# Side-chain swaps in a nanobody against flavin reductase

Target, flavin reductase from Flavobacteriales: MEQQDFRSICGQFATGITIITTTHNGKPYGFTANSFASVSLEPAIVLFCLKTASETNAVFQASKTFAVNILSEKQEAVSNAFASSKNSQEKRFEQVELLSSSAPVIKGGLGYLMGDIINYKVVGDHIVYFGKVMDGKRFEGNPLLYAKGGYQRLG

Starting nanobody, numbered sequentially along its chain: QVQLVESGGALVQPGGSLRLSCAASGFTVSTSYMSWYRQAPGKEREWVAAITSSGGSTSYEDSVKGRFTISRDDARNTVYLQMNSLKPEDTAVYYCARLVLWMSGEYLYWGQGTQVTVSS

Nothing here is measured at the bench: all structures and effects on binding are a model's predictions.

## L101W + M103H + E106L

The predicted verdict on L101W + M103H + E106L is a large loss. In the starting binder's CDR3 loop, L101 rests against target T32 and Y146, M103 against target S35, C49 and H126, and E106 against target S84. The mutant cannot be placed reliably on the target, so its contacts offer no explanation.

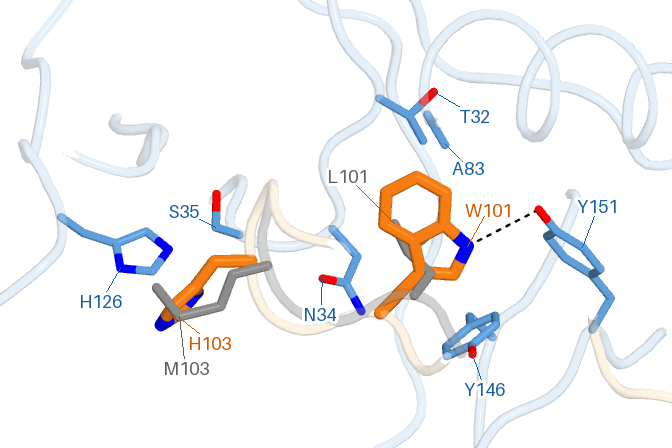
L101W and M103H near target T32, H126 and Y146, with old side chains gray, new ones orange and target residues blue. Only one of the repeated predictions is pictured each time, with dashes for its possible hydrogen bonds; only those that persist from model to model count as bonds in the text.

## L101W + M103N + Y107Q

With L101W + M103N + Y107Q, binding is expected to decrease relative to the running best, still the starting design. Besides altering binder positions 101 and 103, this removes a ring that lies against target R7. The mutant's placement is uncertain, leaving the cause open.

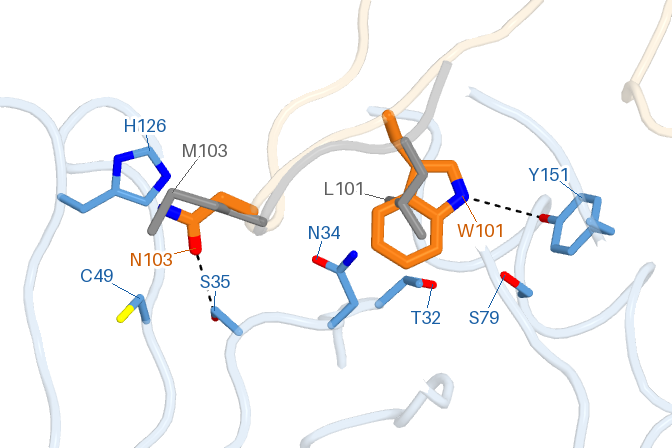
L101W and M103N near target T32, N34, S35 and H126.

## S104D

What S104D does is boost predicted binding, and this mutant becomes the running best. The binder's serine touches target F31 and L50 and hydrogen-bonds to the K51 backbone. Aspartate keeps all of this, adding a salt bridge to target K51 and a hydrogen bond to H126. The swap comes alone, so it earns the credit, probably by placing a negative charge beside the lysine.

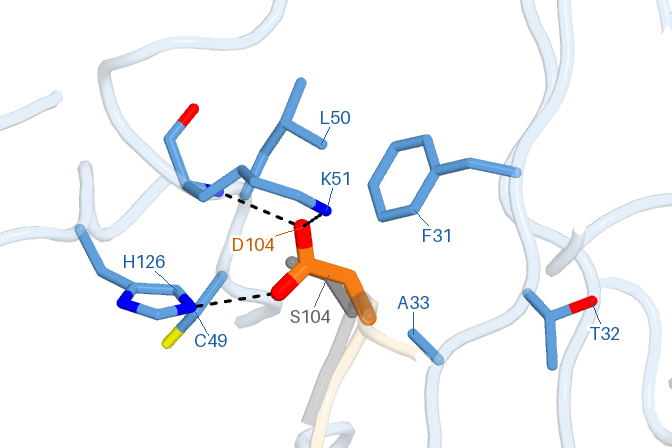
S104D among target F31, L50, K51 and H126.

## S32G + Y33F + R98G

The binder carrying S32G + Y33F + R98G underperforms the running best in predicted binding. Position 32 only grazes target G149 either way, but F33 loses the tyrosine's contact with target N80, and G98 loses the arginine's hydrogen bond to the target K148 backbone. Either loss could matter, and the glycines may also loosen the loops.

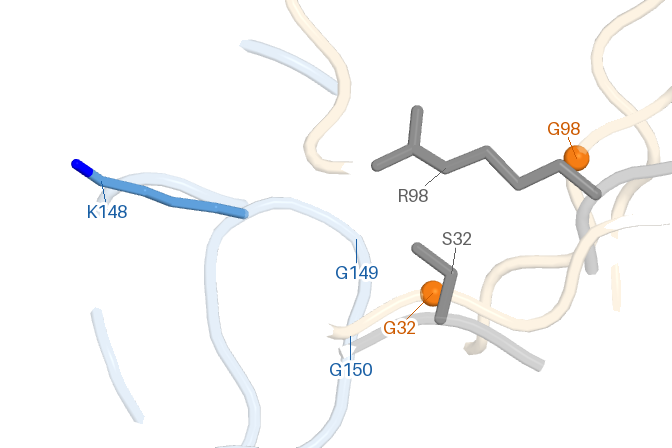
R98G and S32G beside target K148, G149 and G150.

## S53A + S54F + Y107D

When S53A + S54F + Y107D is applied, binding is predicted to strengthen, and all three swaps carry forward. In CDR2, A53 gives up a side-chain hydrogen bond to target E76 but keeps its backbone bond. F54 lies against target L144, Y151, Q152 and R153, a patch serine hardly reaches. In CDR3, D107 replaces ring packing on target R7 with a salt bridge. Both the added packing and the charge pairing plausibly help, though neither is tested alone.

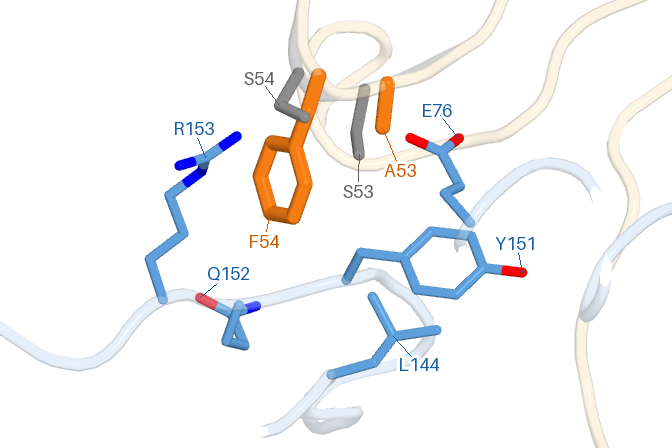
S54F and S53A near target E76, L144, Y151 and R153.

## R98K + L101F + D104R

For R98K + L101F + D104R, the computed verdict is a loss. Binder K98 still bonds to the target G149 backbone, and F101 keeps most of leucine's neighbours. R104, however, gives up the salt bridge to target K51 and the hydrogen bond to H126. Its positive charge now sits near that lysine, making repulsion a likely contributor.

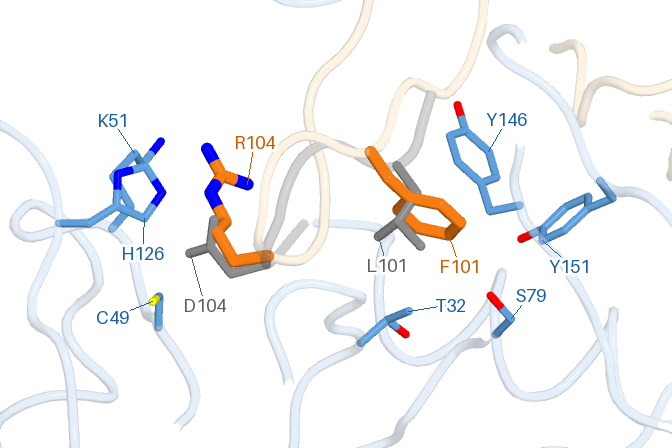
D104R and L101F near target T32, K51, H126 and Y146.

## T31L + M103Q + G105H

Once T31L + M103Q + G105H is introduced, binding is expected to fall below the running best. Binder position 31 keeps its backbone bond to target Y151. Q103 gains a hydrogen bond to target H126 but loses its backbone bonds to S35. H105 presses against target K51 while binder D104 loses its salt bridge there, which suggests crowding.

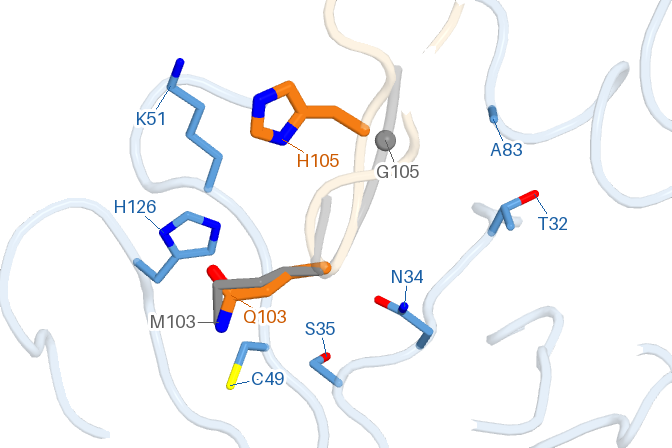
M103Q and G105H near target S35, K51 and H126.

## F54L + L101Y + Y109V

What F54L + L101Y + Y109V does is sharply reduce predicted binding. It removes the binder's ring from the patch around target L144 and puts a larger, more polar residue where leucine meets target I17 and Y146. Binder Y109 has little contact to lose. No dependable complex emerges to show which swap does the harm.

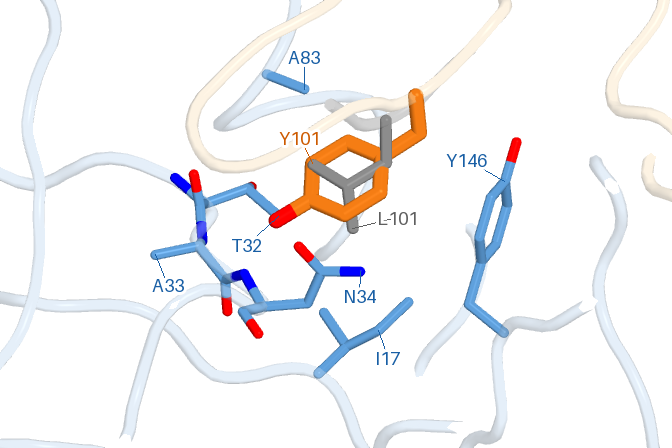
L101Y near target I17, T32, N34 and Y146.

## Y33N

With Y33N, the hold on the target is predicted to weaken. Asparagine hydrogen-bonds to target N80 where tyrosine packs against it. Elsewhere, binder W47 leaves target K86, and binder M103 loses its backbone bonds to target S35. A new hydrogen bond apparently need not repay the packing it replaces.

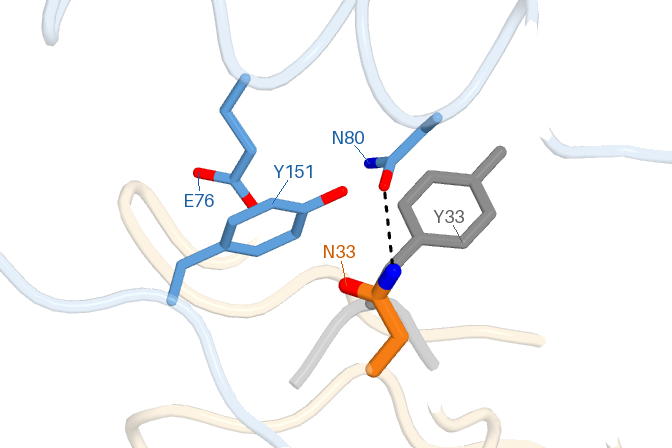
Y33N beside target E76, N80 and Y151.

## W102Y + D104N + E106L

The modelled verdict on W102Y + D104N + E106L is a loss. Binder Y102 retains the contacts with target F6, R7 and C10. N104 still bonds to target H126 but, being neutral, cannot form the K51 salt bridge. L106 loses glutamate's hydrogen bonds along target A83 to S85. These polar losses are the likelier cause.

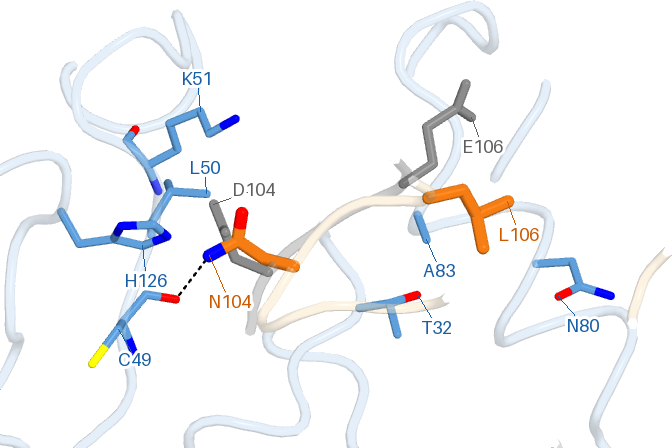
D104N and E106L near target K51, A83 and H126.

## L101Y + D104Y + E106Q

With L101Y + D104Y + E106Q, binding is expected to drop far below the running best. The mutant removes the acidic groups facing target K51 and S84 and adds bulky rings to a closely fitted CDR3. Crowding and lost charge are plausible, but the modelled placement is too uncertain to confirm either.

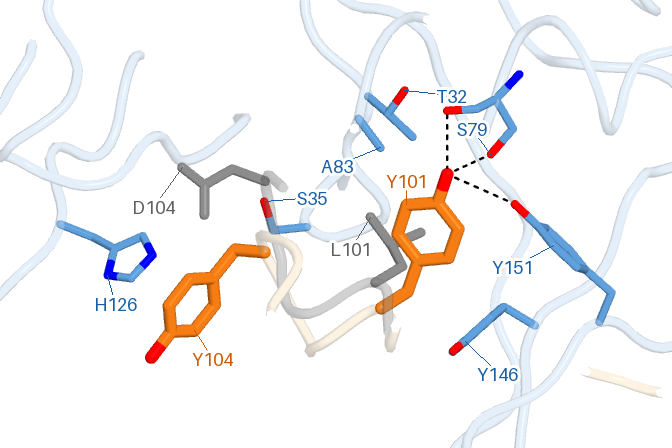
L101Y and D104Y near target T32, H126 and Y146.

## T52L + R98G + L101Q

What T52L + R98G + L101Q does is greatly reduce predicted binding. G98 loses the bond to target G149, and Q101 keeps only Y146 among leucine's target neighbours. The whole binder shifts: L52 meets target K148, while binder T31 and Y33 leave target Y151 and N80. This suggests that the replaced residues help set the binder's orientation.

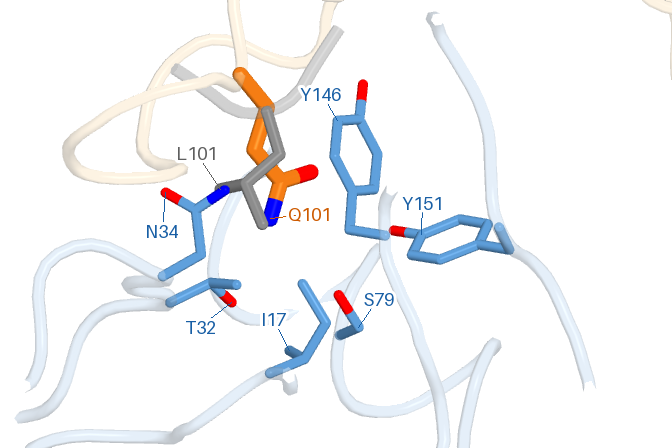
L101Q near target I17, T32, N34 and Y146.

## F54V + M103G + D104S

The binder carrying F54V + M103G + D104S trails the running best in predicted binding. V54 no longer reaches target L144, Y151 or Q152. G103 keeps its backbone bonds to target N34 and S35 but has no side chain to pack, and S104 forfeits the salt bridge to target K51. Each swap gives something up, so the cost may be shared.

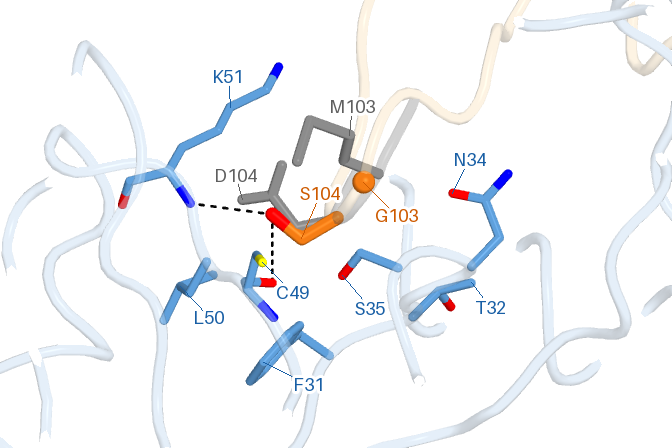
D104S and M103G near target N34, S35, L50 and K51.

## F54Y + E106H + Y109W

When F54Y + E106H + Y109W is applied, binding is predicted to weaken greatly. Y54 gains a hydrogen bond to the target Y151 backbone but leaves L144. H106 loses the bonds to target S84 and S85, while W109 settles against target Q4. Binder M103 also loses its backbone bonds to target S35. These modest changes do not fully explain so large a drop.

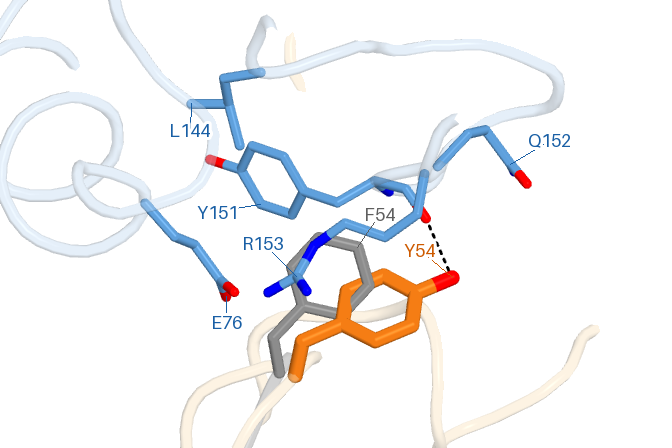
F54Y beside target L144, Y151, Q152 and R153.

## Y33P + M103G + D104S

The predicted verdict on Y33P + M103G + D104S is roughly neutral, and the running best stays. Methionine's packing and the salt bridge to target K51 disappear again, although S104 here bonds to target H126. P33 touches target Y151 as well as N80. Unlike the earlier mutant containing M103G + D104S, this one has proline at 33 and keeps F54, and either might explain why it fares better.

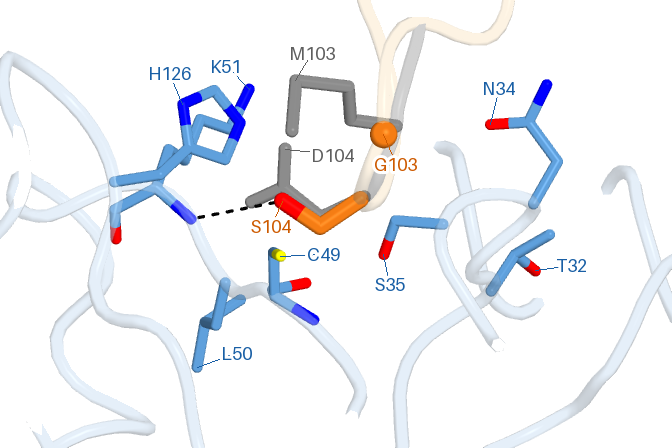
D104S and M103G near target N34, S35, K51 and H126.

## L101I + W102F + M103D

With L101I + W102F + M103D, binding is expected to increase, making this mutant the running best. I101 keeps leucine's contacts and adds target Y151. The smaller ring of F102 still covers target F6, R7 and C10. D103 leaves target C49 but preserves the backbone bonds to N34 and S35, and binder G105 gains a backbone bond to target K51. The loop may simply fit better as a whole, and no single swap can take the credit.

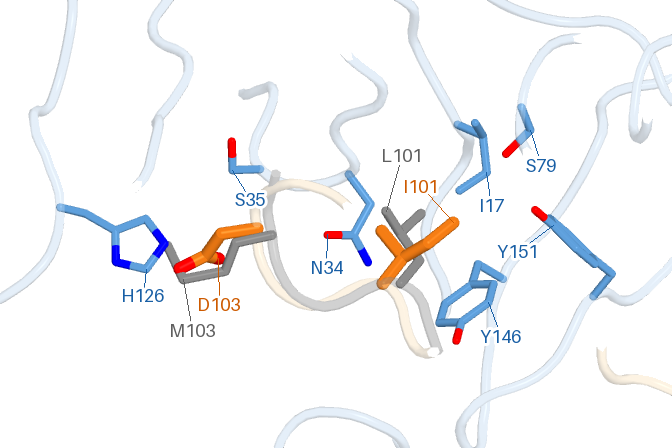
M103D and L101I near target I17, N34, S35 and Y151.

## G105L

What G105L does is reduce predicted binding, so glycine stays. The binder's glycine hydrogen-bonds through its backbone to target T32 and K51. Leucine trades those bonds for packing against target K51 and H126, and binder D103 loses its backbone bonds to target S35. As with histidine here, a bulky side chain seems to unseat the loop.

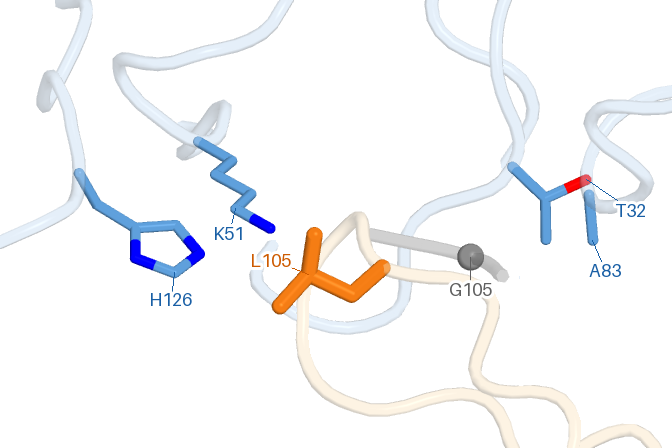
G105L among target T32, K51, A83 and H126.

## The design with S53A + S54F + L101I + W102F + M103D + S104D + Y107D

The overall best design is predicted to bind far better than the start.

Its sequence: QVQLVESGGALVQPGGSLRLSCAASGFTVSTSYMSWYRQAPGKEREWVAAITAFGGSTSYEDSVKGRFTISRDDARNTVYLQMNSLKPEDTAVYYCARLVIFDDGEDLYWGQGTQVTVSS

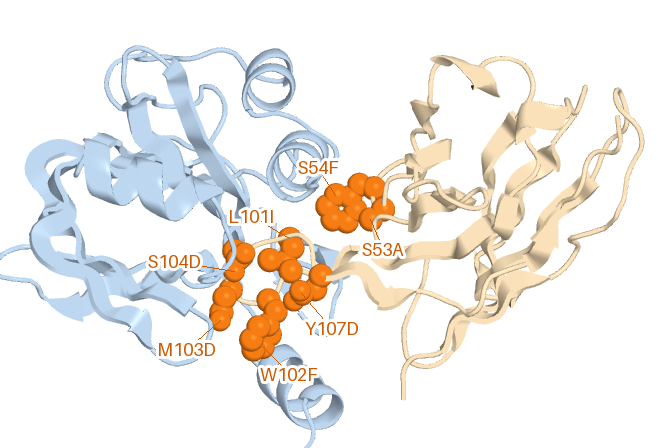
The whole final complex, with the target pale blue, the binder pale orange and side chains that differ from the start as orange spheres.

## What this target wants from a binder

The predictions favor a closely seated CDR3 whose backbone bonds to target T32, N34, S35 and Y146. At binder position 101 they favor a branched aliphatic residue, followed by an aromatic ring at 102 against target F6, R7 and C10. Position 103 accepts aspartate and contributes backbone bonds. The clearest evidence, from single swaps, supports aspartate at 104 facing target K51 and glycine at 105. With less direct support, binder E106 bonds along target A83 to S85, and binder D107 pairs with target R7 and K51.

Around this core, the predictions favor binder F54 against target L144 and Y151, tyrosine or possibly proline at 33 against target N80, and a long hydrogen-bond donor at 98 reaching target G149.

They disfavor bulk at binder position 105 and asparagine at 33. Aromatic or polar residues at 101, positive charge at 104, glycine at 98 and replacements for F54 or E106 also look best avoided, although each appears only alongside other swaps.